# A nanobody against a zinc finger CHCC-type domain-containing protein

The target, a zinc finger CHCC-type domain-containing protein: MADKAVPHFHNDIGASAIDVGSREFMCIGALPPFDHPHVFLDMGADHEIICQYCSTLYRHRPSLKAGQADPPSCVWDDHARTAAE

The starting nanobody, numbered sequentially along its chain: EVQLVESGGGVVQPGGSLRLSCAASGFPIDEYNPYWYRQAAGIERELIAYIFSPGGRGYVDSVKGRFTISRDNSENTMYLQMNSLRAEDTGLYYCARDSEPSYGEKPLTEEDLHWGQGTLVTVSS

Predicted starting complex, target first:
């Protein structure tokens, strides 16, 4: 499970909460190189969890697809080209 | 009096398994978020796993898929099952409890934790 391609999310923007489409994911905190240790989070049967490294509250929103977040800028895609970022 | 007592540490070969226990007294373990930390020599303690009550789990990437946090409320004990152990897992392992019951979605503050005394895990061939 931990080795599967789970979505990765960040809170570089400092949102008070992030809605996500997956109950299992990695939180990285800020964007690299300022990221915290990557933490696998599993909400289990709950609809939310707090990352205890960065204090971000994540809430599951069923209308979002796996890999999506609201705000959408909180999706971290390490395959994206960074020239425009 | 609030006490946490870790046990189950020992010497194990790489690839081996250990199950750590944390016996709690003076409080019911199901009312607080449990935490496991570890500390290698010369390094600060690091949070490695926690339960976010009632059922959420967090694991640092270096242990995910190898370690499992759990608790048994009838024995007032929490556990860390450690599989596929590596030399880098060597260290003192501490269980910890929040200073306040798990009623809210409050972030962790390490200065507010109650700590056990630690149990030593040595992974060596």
């Amino acid at each position: 499970m931990a080795d599967k391609a789970v979505p990765h999310f960040h809170n570089d923007i400092g949102a008070s909460a992030i809605d996500v489409g997956s109950r299992e994911f990695m939180c990285i905190g800020a964007l690299p190189p300022f990221d915290h240790p990557h933490v696998f989070l599993d909400m289990g049967a709950d609809h939310e969890i707090i990352c205890q490294y960065c204090s971000t509250l994540y809430r599951h929103r069923p209308s979002l697809k796996a890999g999506q977040a609201d705000p959408p800028s909180c999706v971290w895609d390490d395959h994206a080209r960074t020239a425009a970022e | 009096e609030v006490q946490l007592v870790e046990s189950g540490g020992g010497v194990v070969q790489p690839g081996g398994s250990l199950r750590l226990s944390c016996a709690a007294s003076g409080f019911p373990i199901d009312e607080y978020n449990p935490y496991w930390y570890r500390q290698a020599a010369g390094i600060e303690r690091e949070l490695i796993a926690y339960i976010f009550s009632p059922g959420g789990r967090g694991y640092v990437d270096s242990v995910k898929g190898r370690f499992t946090i759990s608790r048994d409320n009838s024995e007032n004990t929490m556990y860390l099952q450690m599989n596929s152990l590596r030399a880098e897992d060597t260290g003192l392992y501490y269980c910890a409890r929040d200073s306040e019951p798990s009623y809210g979605e409050k972030p962790l503050t390490e200065e507010d934790l109650h700590w056990g005394q630690g149990t030593l895990v040595t992974v060596s061939s």

All structures here are computed, so every effect on binding is a prediction rather than a measurement.

## CDR2 and CDR3 around target residues 48–55

The first step, F52R with E105M in the binder, strongly disfavors predicted binding. In the starting design, F52 rests against target I49 and I50, while E105 lies against target I50 and the similarly charged E48. The variant cannot be placed reliably on the target, so neither substitution can be singled out. The starting design remains the baseline.

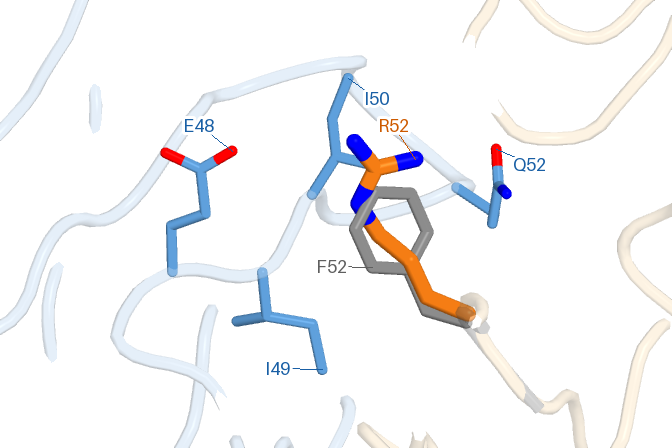
Binder F52R near target E48, I49, I50 and Q52, with the old side chain gray, the new one orange and target residues blue. Dashes in these pictures mark polar contacts in a single prediction; the text goes by what most predictions agree on, which may be fewer bonds.

If F52N and P107E are made, binding is likely to be better. N52 only grazes target I49, while E107 keeps the proline's contact with target S55. Binder K106 gains a backbone hydrogen bond to target Q52, although binder Y50 and G55 lose hydrogen bonds to target Q52 and D46, respectively. This mixed exchange does not clearly explain the gain. Both substitutions enter the baseline.

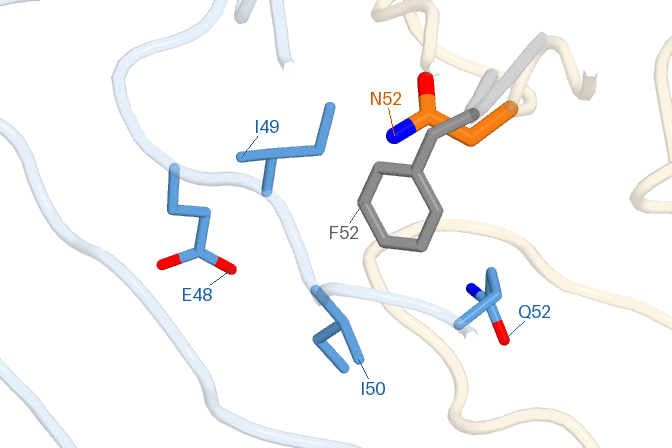
Binder F52N beside target E48, I49, I50 and Q52.

Predicted affinity for the E107F variant goes down sharply. The phenylalanine hardly reaches target S55. Its neighbors suffer too: binder E105 leaves target E48, and binder K106 and L108 lose their backbone hydrogen bonds to target Q52. The bulky ring may displace this stretch of CDR3, and the baseline keeps E107.

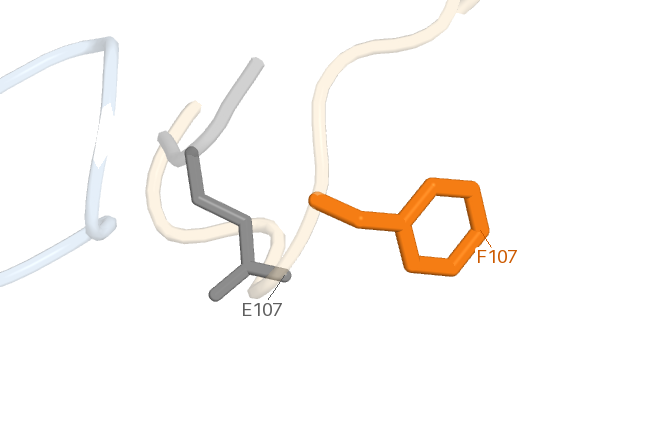
Binder E107F, with the earlier binder superimposed on the variant's position.

Y50T greatly lowers this binder's predicted affinity. Y50 lies against target L41 and Q52 and hydrogen-bonds to the backbone of target I50. With threonine, no dependable complex emerges. It also has a hydroxyl, but is probably too short to bridge these residues. Y50 stays.

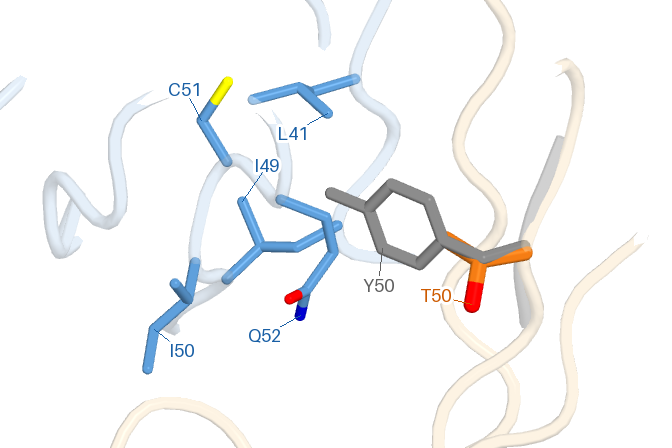
Binder Y50T overlaid on the baseline complex, near target L41, I50 and Q52.

As a result of N52V and E107N, modeled affinity decreases steeply. V52 fits against target I49 and Q52, but N107 only brushes target Y53, C54 and S55. Binder Y35, Y50 and G55 gain hydrogen bonds, while binder E105 loses its packing against target E48 and I50, and binder K106 its bond to target Q52. The CDR3 losses may outweigh the gains, and the pair is dropped.

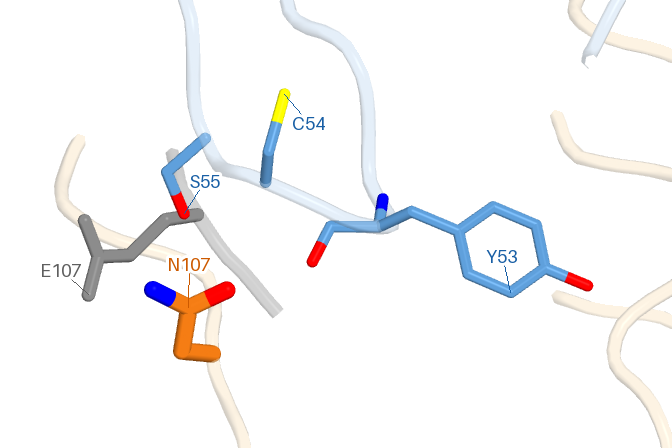
Binder E107N near target Y53, C54 and S55, with the earlier binder superimposed on the variant's position.

## CDR2 along target residues 39–42

Together, R57N and Y59I strongly disfavor binding in the prediction. Binder R57 and Y59 pair backbone to backbone with target D42 and F40, as neighboring strands do in a sheet. Other residues could in principle make those bonds, yet the variant has no convincing placement. One or both original side chains may help position the backbone, and both are retained.

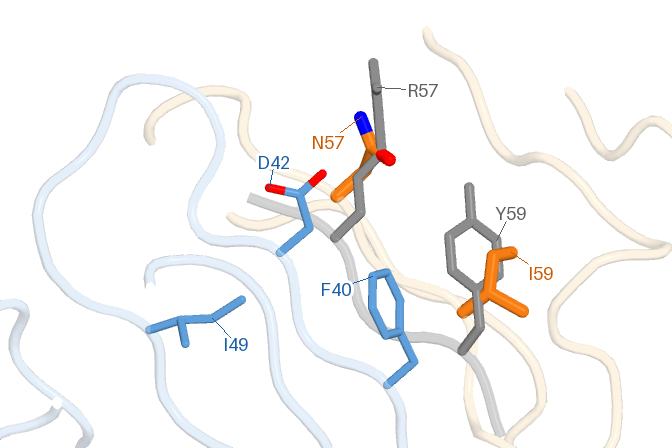
Binder R57N and Y59I overlaid on the baseline complex, near target F40, D42 and I49.

If Y50R is made, binding is likely to be much poorer. No reliable bound arrangement remains. Arginine has the length that threonine lacks, so reach alone seems insufficient. Tyrosine probably suits this site because its rigid ring covers target L41 while presenting a hydroxyl to the backbone of target I50. The baseline is unchanged.

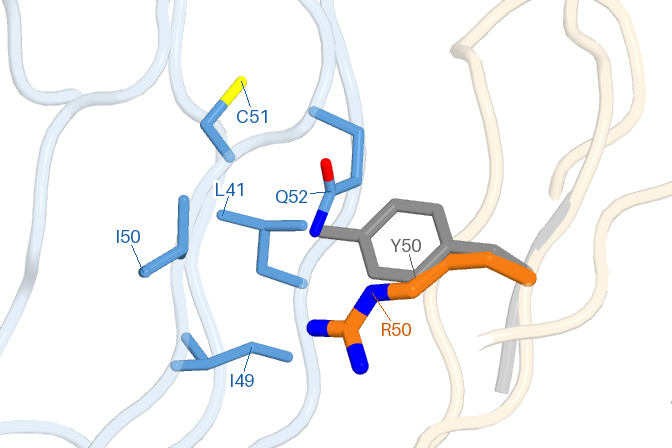
Binder Y50R overlaid on the baseline complex, near target L41, I50 and Q52.

## Around target Q52

Predicted affinity for the L108Q variant goes down. L108 both presses against target Q52 and hydrogen-bonds to it through its own backbone, whereas Q108 makes no lasting contact. Binder Y35 gains a hydrogen bond to target Q52, but binder E105, K106 and E107 lose contacts with target E48, Q52 and S55, respectively. Leucine may help seat the loop, and it stays.

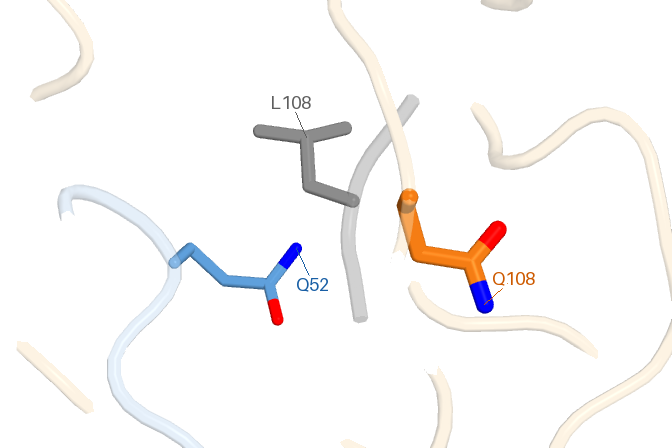
Binder L108Q beside target Q52.

Combining Y35S with L108N keeps predicted affinity about the same. S35 only skims target Q52, where the tyrosine made firm contact, and N108 has no stable partner. The neighboring CDR3 contacts lost with L108Q disappear again, so the contacts do not explain why this step is tolerated. The baseline retains Y35 and L108.

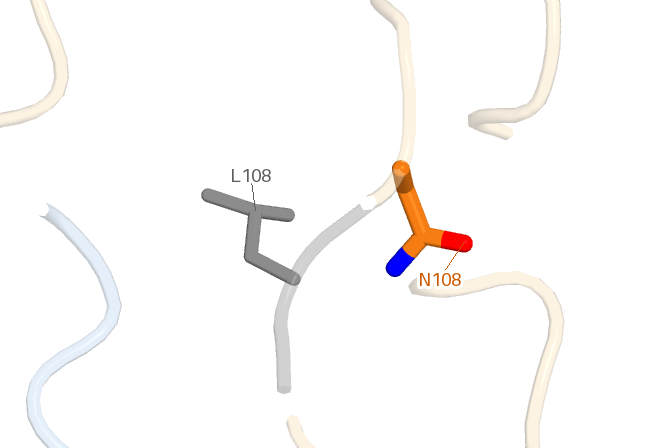
Binder L108N, with the earlier binder superimposed on the variant's position.

## The CDRs across target residues 39–55

As a result of G56I and Y59A, computed affinity decreases greatly. G56 lightly touches target D42, M43, G44 and I49, and Y59 pairs with the backbone of target F40. The variant has no well-defined position on the target. Isoleucine might crowd the glycine's site, or alanine might support the strand poorly, but this step cannot separate the two. Neither is kept.

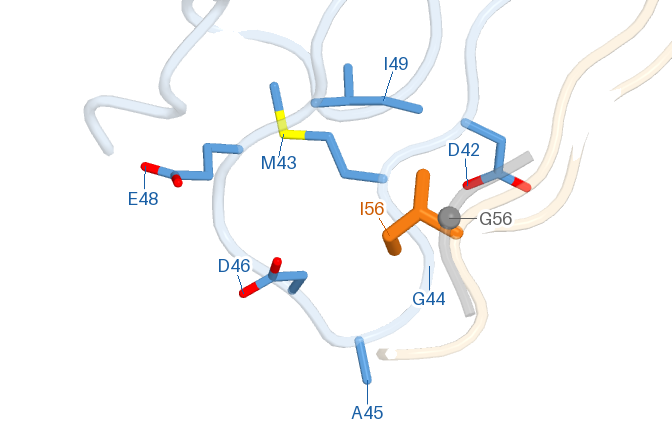
Binder G56I overlaid on the baseline complex, near target D42, M43, G44 and I49.

Within CDR3, E105V with E107N strongly disfavors predicted binding. In the baseline, E107 meets target S55, while E105 lies along target E48, I49 and I50 and hydrogen-bonds to the I50 backbone. Valine removes a negative charge near target D46, but its side chain cannot make that bond. The variant's placement is too uncertain to test this explanation, and both glutamates remain.

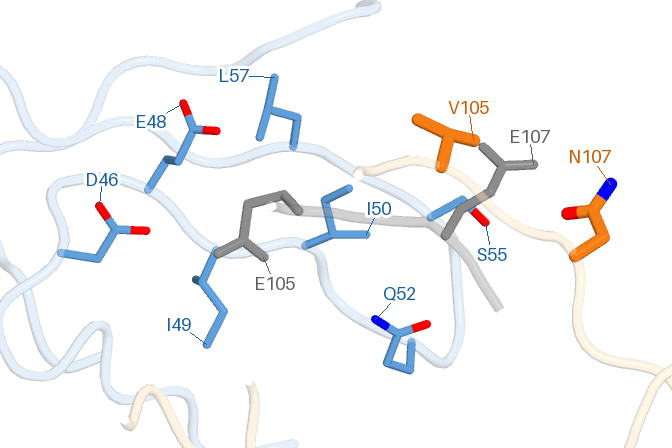
Binder E105V and E107N overlaid on the baseline complex, near target D46, E48, I50 and S55.

If R57K and Y59R are made, binding is likely to be far poorer. Although lysine preserves the positive charge, there is no trustworthy complex in which to trace the backbone pairing with target D42 and F40. Charge at binder position 57 appears insufficient to hold this segment when Y59 also changes. The baseline stands.

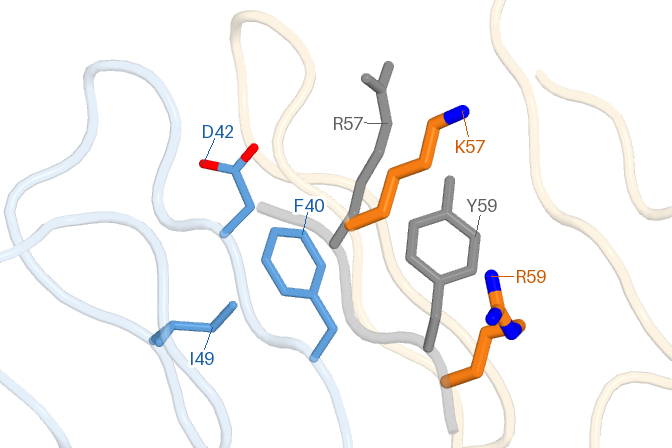
Binder R57K and Y59R near target F40, D42 and I49.

Predicted affinity for the N33Y variant falls a long way. N33 makes only glancing contact with target Q52, yet the variant cannot be positioned with confidence. That contact alone does not explain the loss; perhaps the large ring crowds the target or adjacent binder loops. N33 is kept.

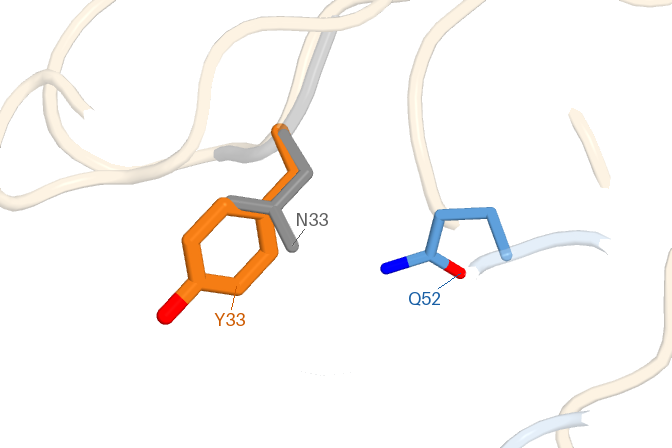
Binder N33Y overlaid on the baseline complex, near target Q52.

Y59W with K106R lowers the binder's expected affinity. Both positions keep their backbone hydrogen bonds, to target F40 and Q52 respectively, and W59 adds packing against F40. Binder Y50 gains a bond to the backbone of target Q52 but loses contact with target L41. That lost hydrophobic contact may be the cost, and the pair is set aside.

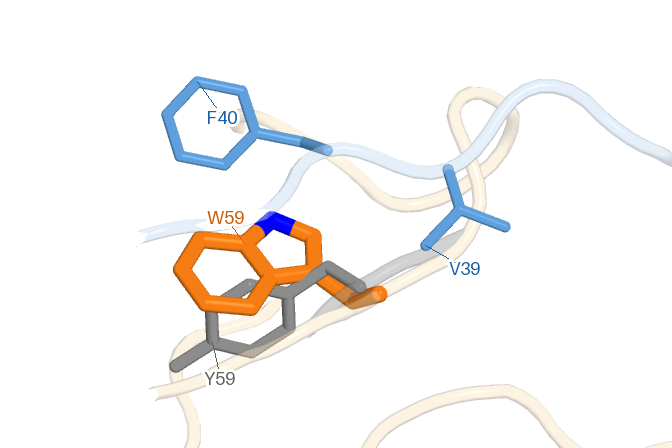
Binder Y59W beside target V39 and F40.

As a result of P54R and E107P, predicted affinity increases. P54 simply rests against target D46, whereas R54 keeps that contact and adds a salt bridge. Binder position 107 returns to its starting proline, here only lightly touching target I50, Q52 and S55. Pairing opposite charges plausibly helps, though proline may also contribute by stiffening CDR3. Both substitutions join the baseline.

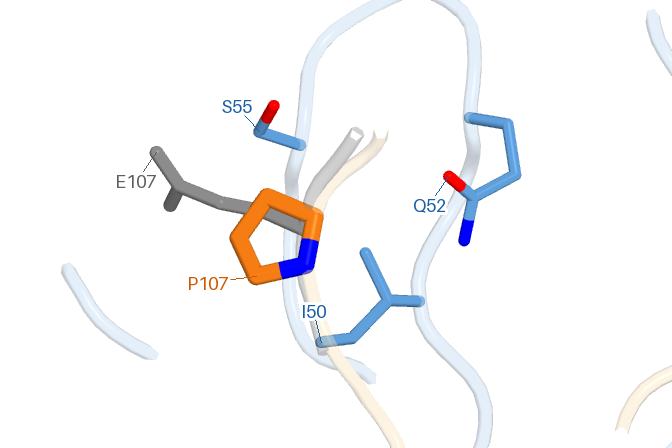
Binder E107P near target I50, Q52 and S55.

Within CDR2, Y50D with G58W is predicted to disfavor binding severely. Y50 contacts target L41 and bonds to the backbones of target I50 and Q52, while G58 grazes target V39, F40 and L41. The variant yields no credible complex. Losing the tyrosine could suffice, judging from its earlier replacements, and tryptophan may add crowding. Neither substitution is carried forward.

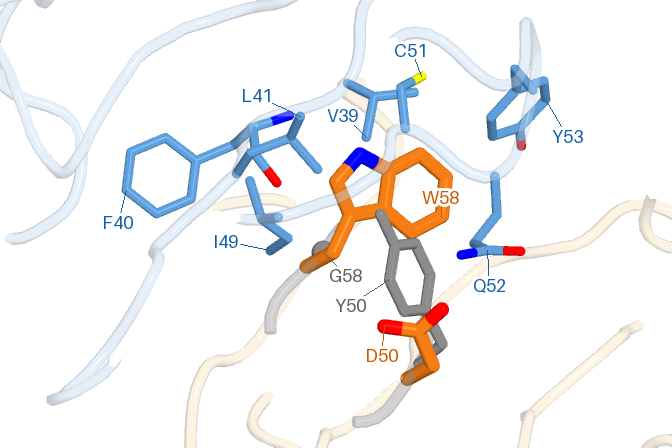
Binder Y50D and G58W overlaid on the baseline complex, near target V39, F40, L41 and Q52.

If P34L is made, binding is likely to be better. Neither proline nor leucine at this CDR1 position touches the target consistently, so direct contacts do not explain the gain. Leucine might relax the backbone or improve the nanobody's internal packing beside its own Y35. L34 enters the baseline.

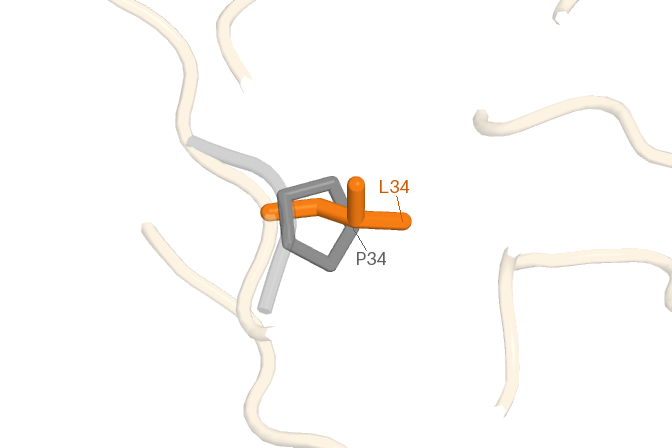
Binder P34L in close-up.

## The whole interface

The best design in the series carries P34L, F52N and P54R, and is predicted to bind far better than the start: EVQLVESGGGVVQPGGSLRLSCAASGFPIDEYNLYWYRQAAGIERELIAYINSRGGRGYVDSVKGRFTISRDNSENTMYLQMNSLRAEDTGLYYCARDSEPSYGEKPLTEEDLHWGQGTLVTVSS

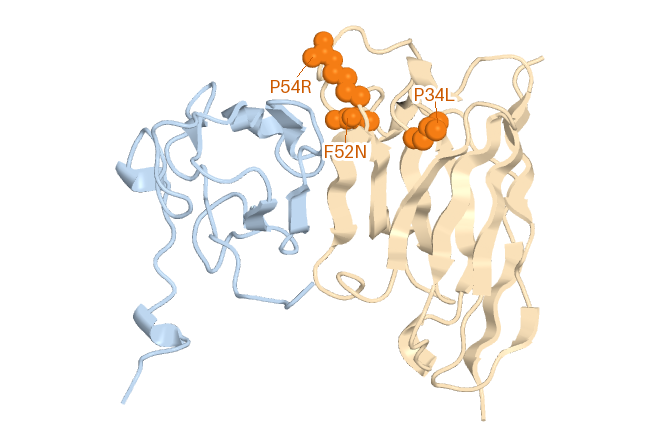
The final complex, with the target pale blue, the binder pale orange and side chains that differ from the start as orange spheres.

The predictions favor a binder that pairs along the target's backbone, with binder R57, Y59 and D61 opposite target D42, F40 and H38. In the final model, R57 also forms a salt bridge with target D42. Framework residues extend the interface: binder L47 and V60 meet target Y53, binder D61 meets target M26, and binder K64 lies against target F40.

The clearest side-chain preference is tyrosine at binder position 50, bridging target L41, I50 and Q52. Leucine is favored at binder position 34, apparently indirectly. Arginine at 54, facing target D46, and the small, polar asparagine at 52 are also favored, though each is tested only within a pair. In CDR3, the better models keep E105 along target E48 to I50, with proline or glutamate at 107. Binder Y35, K106 and L108 surround target Q52, although Y35S with L108N is tolerated.

The predictions argue against replacing binder Y50, putting large rings at binder positions 33 or 107, or making L108Q alone. Changes across binder positions 56–59 also fare poorly, though always alongside another substitution. Extra hydrogen bonds do not appear to compensate when the packing of binder Y50 or CDR3 is lost.